Changing a minibinder against a DUF1508 protein

The target was a DUF1508 domain-containing protein from Alphaproteobacteria.

Target sequence: MPNPTDQQSEMPEMAHKFEVVKDKKGEYRVRFKYNSEIVFATEGYSSKAGAHRAIESIRKHVADAPVTELETPVASPGI

Starting binder: MSRWRRYLSEVPPDDPDDFAPVAAAAIRILLPLRRERGRPPSLANLRFHRVDDRGRRIYVGRLRGRRVRLIATYREDPSGRRFYQVEMEVEE

Predicted structure:
Amino acid sequence: MPNPTDQQSEMPEMAHKFEVVKDKKGEYRVRFKYNSEIVFATEGYSSKAGAHRAIESIRKHVADAPVTELETPVASPGI
Amino acid sequence: MSRWRRYLSEVPPDDPDDFAPVAAAAIRILLPLRRERGRPPSLANLRFHRVDDRGRRIYVGRLRGRRVRLIATYREDPSGRRFYQVEMEVEE
């Protein structure tokens, strides 16, 4: 390949991506993946359009979702 | 007695039936955890499990063999602000 500037070969493999997959019930699930590993999978959506709207909503919120690590230990949450 | 690391995120939904903000909170919590040093990365396959009898949305998965649970509770505070309270627990 003489010039791979629009190719993936020189880019970091920090590939975060969303994937829409149809499940066995015919619903569409959004998967958020990192380097081929699933980080989170949503509930099923009734349409592909709904799944794509969910992706946009996720992207909107992920930048400013606050996270606090809590100090209180929980002995054996109800399993 | 097992120890559990716990994380909290409060995310405003555009629509109470839109669960995408919960996914955003889960991603926000999980991405830094996948980078723990000294071990191969292993990410939670966190998936919707069920809605309980109090209307809480429960997601379950595993992170490097350790159990992960996420509970999303829709709340409205006294000022009328609506949000999902997202609590994630990671088995140590």

All structures and outcomes here were computed rather than measured, so experiments might tell a different story.

The first round tried Arg34Met/Arg57Lys in the binder. Helix residue Arg34 had hydrogen-bonded to target His16 and touched Tyr34, while strand residue Arg57 formed a salt bridge with target Glu43. With both in place, the target was predicted to be engaged about as well as by the starting design, which remained the current lead. Met34 traded the hydrogen bond for contact with target Val39, possibly an even exchange, and Lys57 preserved the bridge.

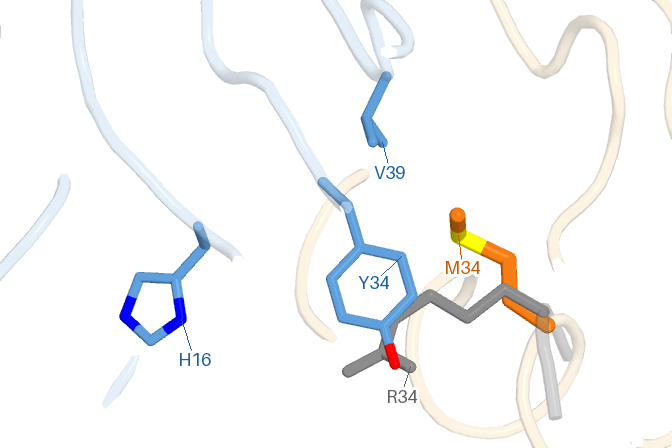
Arg34Met, with the old side chain gray, the new one orange, and target His16, Tyr34 and Val39 blue. Dashes in these pictures mark polar contacts in a single prediction; a bond that most other predictions lack is treated as absent in the text.

Ala23Leu/Ala24Leu enlarged two helix alanines nestled against target Phe40, Ile58, His61 and Val62. The variant lost a great deal of predicted affinity. It could not be placed reliably, suggesting that this largely hydrophobic surface lacked room for at least one leucine.

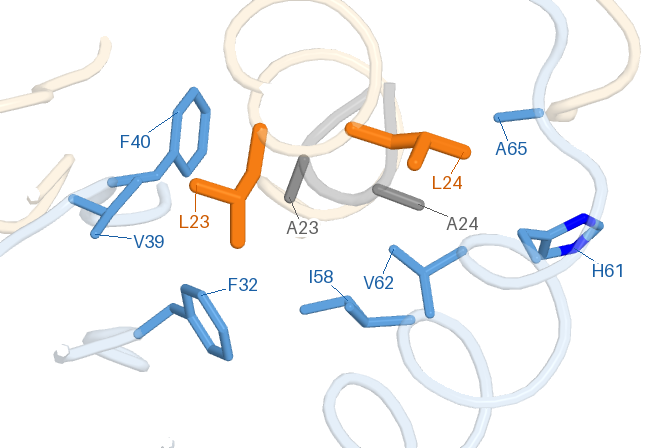
Ala23Leu/Ala24Leu laid onto the earlier pose, near target Phe40, Ile58, His61 and Val62.

Next came Arg6Phe/Leu30Ile. Arg6, in the first strand, had paired backbones with target Leu70, and helix residue Leu30 leaned on target Val39. For this pair, computed binding was lower. No dependable pose emerged to show which change mattered.

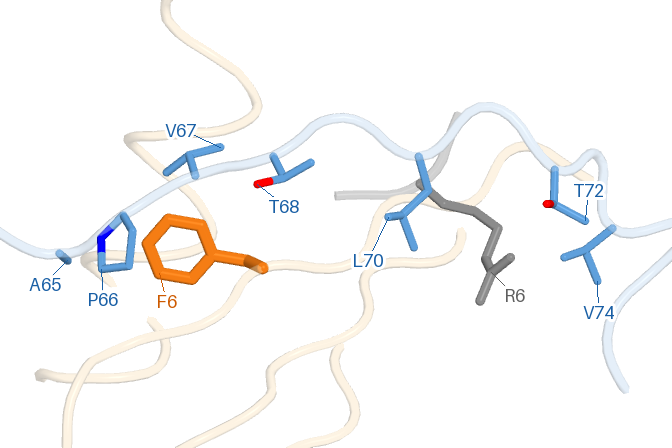
Arg6Phe laid onto the earlier pose, near target Thr68, Leu70 and Thr72.

Glu89Tyr replaced a fifth-strand residue with no lasting target contact. With it in place, modelled engagement was far better, and the variant became the current lead. Tyr89 lay against target Val74 and Pro77, binder Trp4 paired backbones with that valine, and binder Ile58 met target Ile79. The ring probably gave the target's nonpolar tail a resting surface that a charged glutamate could not.

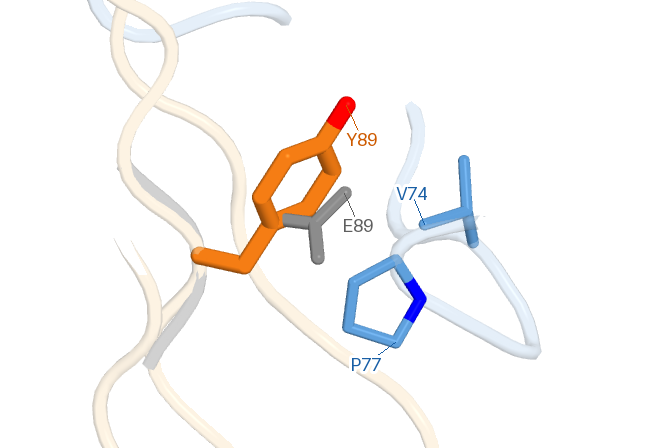
Glu89Tyr with target Val74 and Pro77.

Phe19Arg changed a helix residue resting on target Glu43. The variant lost predicted affinity. Arg19 only grazed target Glu43 and Tyr45, so in this setting it apparently gave up packing without earning a salt bridge.

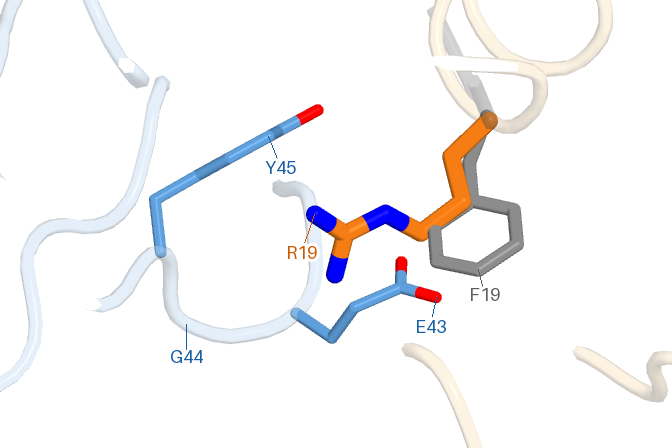
Phe19Arg with target Glu43, Gly44 and Tyr45.

Arg5Lys/Phe48Lys altered two strands. Arg5 had formed a salt bridge with target Glu69, while Phe48 bonded to the backbone of target Ala41 and touched Glu43. Computed binding was lower. Lys5 kept its bridge but Lys48 let go of the target, making position 48 the likelier, though unproven, cause.

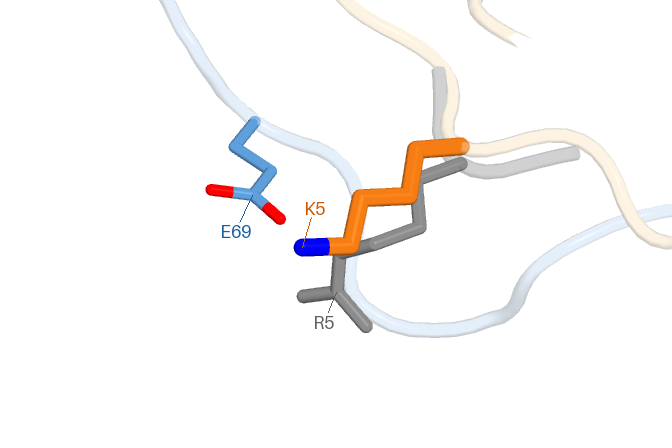
Arg5Lys with target Glu69.

In Pro32Trp/Leu46Asn, the helix proline had lacked a steady partner, and the loop leucine had touched target Phe40 and paired backbones with Val39 and Ala41. The target was predicted to be engaged better, and both changes were carried forward. Trp32 covered target Val67 and Glu69, while Asn46 still touched target Phe40 and bonded to the Ala41 backbone. Added packing and removal of a helix-straining proline were plausible reasons, but neither change was tested alone.

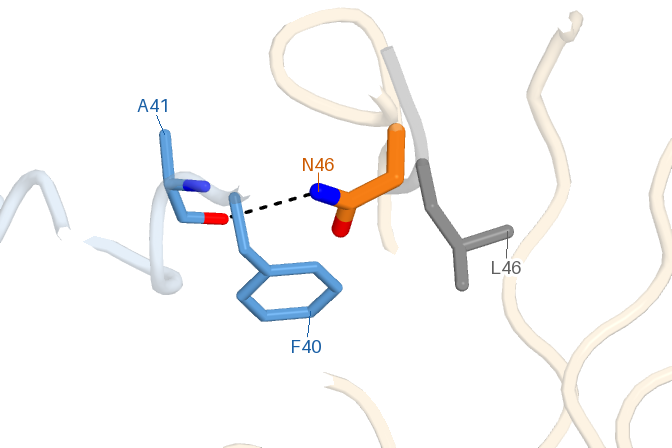
Leu46Asn with target Phe40 and Ala41, the old binder laid onto the new pose.

Tyr89Ile replaced the ring lying on target Val74 and Pro77. Predicted affinity fell sharply. Ile89 made no lasting contact, and binder Trp4 lost its backbone bond to target Val74. Hydrophobicity alone seemed insufficient without tyrosine's reach and flat face.

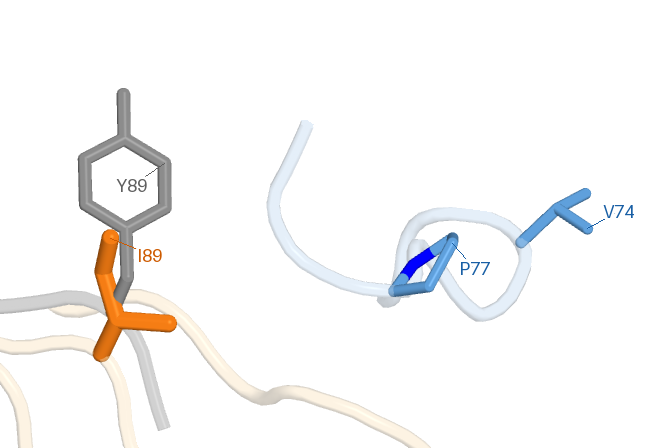
Tyr89Ile with target Val74 and Pro77.

Ser9Ala changed a first-strand residue that had hydrogen-bonded to the backbone of target Pro66. Computed binding was steady, and the current lead stayed. Ala9 merely brushed that proline, so the bond appeared dispensable, or was offset by new packing elsewhere.

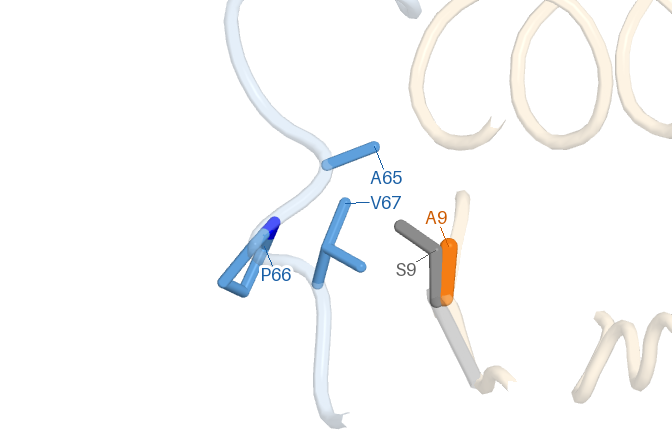
Ser9Ala with target Ala65, Pro66 and Val67.

Pro21His/Glu92Gln altered a helix proline touching target His61 and the terminal glutamate touching target Pro73. With these in place, modelled engagement was worse than in the current lead. His21 hardly reached target His61 and Gln92 had no stable partner, so either loss could have contributed.

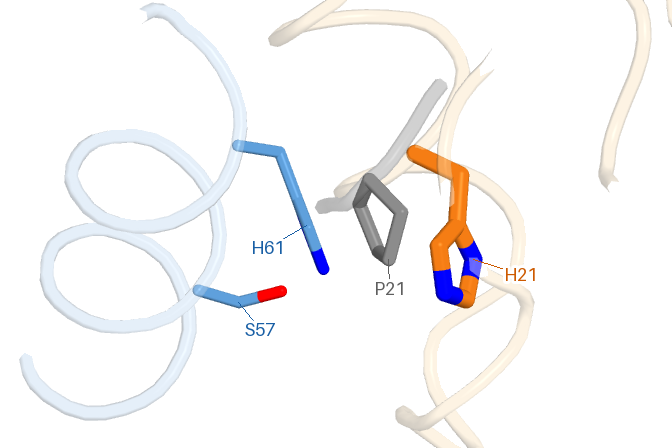
Pro21His with target Ser57 and His61.

The next round combined Phe19Arg/Pro21His. In the current lead, Phe19 had no steady contact, while Pro21 still touched target His61. The variant gained predicted affinity, and both changes were kept. Arg19 now lay along target Glu43 and Tyr45 and bonded to the Gly44 backbone. His21 skimmed target Ser57 and His61, and binder Asp17 bonded to target Tyr45. Each change had appeared in a losing variant, so context seemed to matter. Perhaps replacing the proline let the start of the helix settle where arginine could reach its partners.

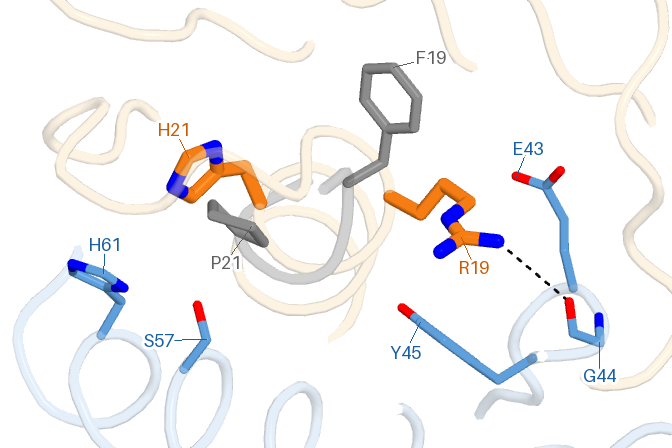
Phe19Arg/Pro21His with target Glu43, Gly44, Tyr45, Ser57 and His61.

Ser9Ala/Ala44Lys changed the serine bonded to target Pro66 and a loop alanine that touched target Ile38 and paired backbones with Val39. Computed binding was far lower. Ala9 kept only faint contact, and Lys44 disengaged. Since Ser9Ala alone had been tolerated earlier, the long, charged lysine was the probable cause.

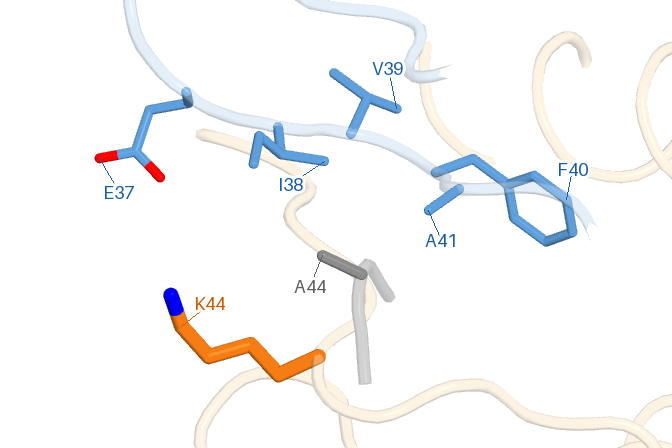
Ala44Lys with target Ile38, Val39 and Phe40.

Pro41Leu altered a loop residue that scarcely met target Val39. The target was predicted to be engaged about equally well, and the change was not kept. Leu41 remained peripheral, and contacts lost nearby may have been balanced by gains elsewhere, including a salt bridge from binder Arg37 to target Glu69.

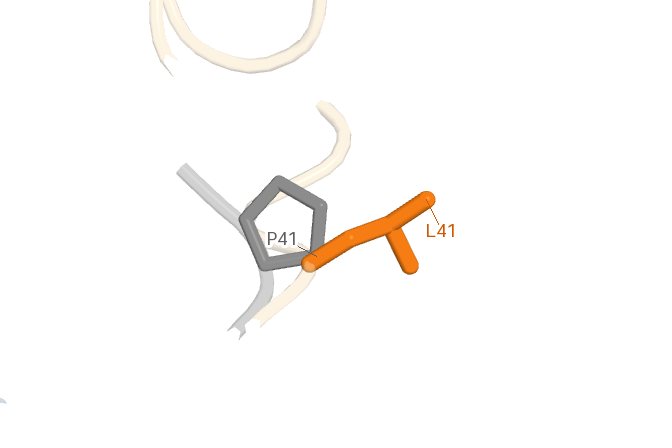
Pro41Leu, with no target residue close enough to draw.

Ser2Pro changed a loop residue in glancing contact with target Val74 and Ala75. The variant kept its predicted affinity without displacing the current lead. Pro2 touched them just as lightly, suggesting that this position contributed little.

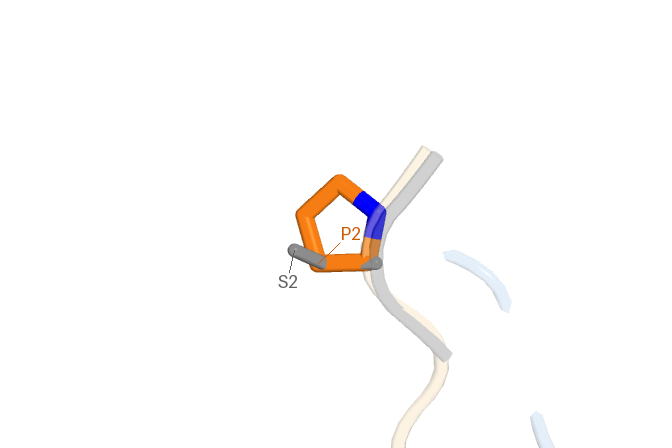
Ser2Pro, with no target residue near enough to show.

Ser42Ala changed a loop serine hydrogen-bonded to the backbone of target Ile38. Computed binding was lower. Ala42 touched target Glu37 instead, and binder Pro40 slipped off target Tyr34 and Val39. The hydroxyl had probably helped pin this loop to the target strand.

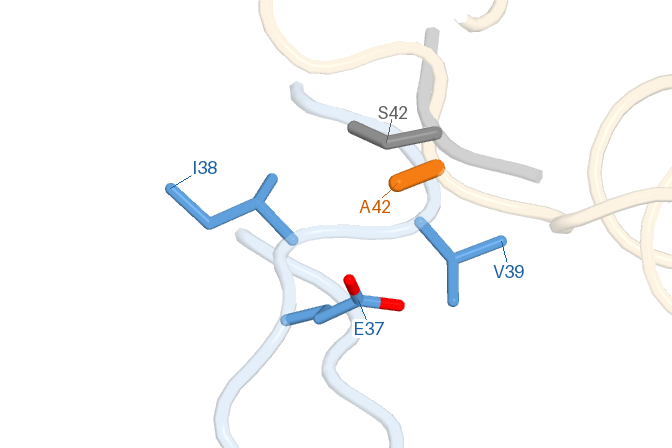
Ser42Ala with target Glu37, Ile38 and Val39.

Ala20Pro replaced a helix alanine seated against target Ala54. With it in place, modelled engagement was worse. Pro20 kept that contact and added target Ser57, but binder Arg5, Ser9 and Asp17 lost polar links to the target. The rigid ring may have shifted how the binder sat.

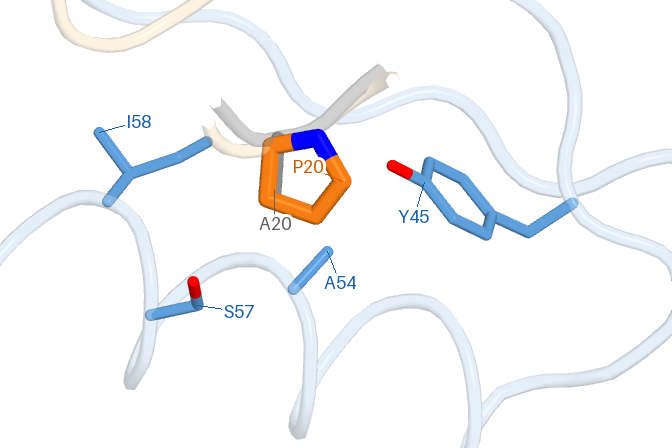
Ala20Pro with target Tyr45, Ala54, Ser57 and Ile58.

The best design overall carried Phe19Arg/Pro21His/Pro32Trp/Leu46Asn/Glu89Tyr and was predicted to bind far better than the start, with a confidently modelled interface.

Final binder: MSRWRRYLSEVPPDDPDDRAHVAAAAIRILLWLRRERGRPPSLANNRFHRVDDRGRRIYVGRLRGRRVRLIATYREDPSGRRFYQVEMYVEE

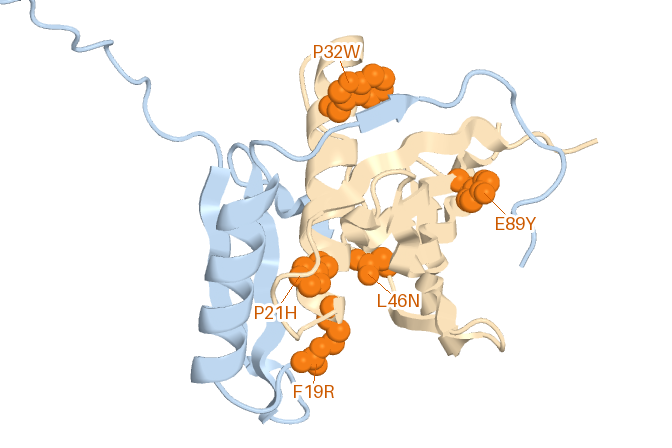
The final complex, target pale blue and binder pale orange, with side chains that differ from the start as orange spheres.

Against this target, the predictions favored a binder whose first strand paired with the backbone of target Thr68, Leu70 and Val74, and whose helix laid hydrophobic Ile27, Leu30 and Leu31 over target Phe32 and Phe40. Positive side chains at binder positions 5 and 57 complemented target Glu69 and Glu43. The clearest preference was for tyrosine at binder position 89, against the target's tail. Binder Trp32 with Asn46, and Arg19 with His21, were favored as pairs.

The predictions also favored small residues where the binder approached closely: alanine at 20, 23, 24 and 44, and a hydrogen-bonding serine at 42. Binder positions 2, 9, 34 and 41 tolerated the replacements tried. The choices to avoid were isoleucine or glutamate at 89, paired leucines at 23 and 24, Arg6Phe/Leu30Ile, proline at 20, alanine at 42 and, less certainly, lysine at 44 or 48.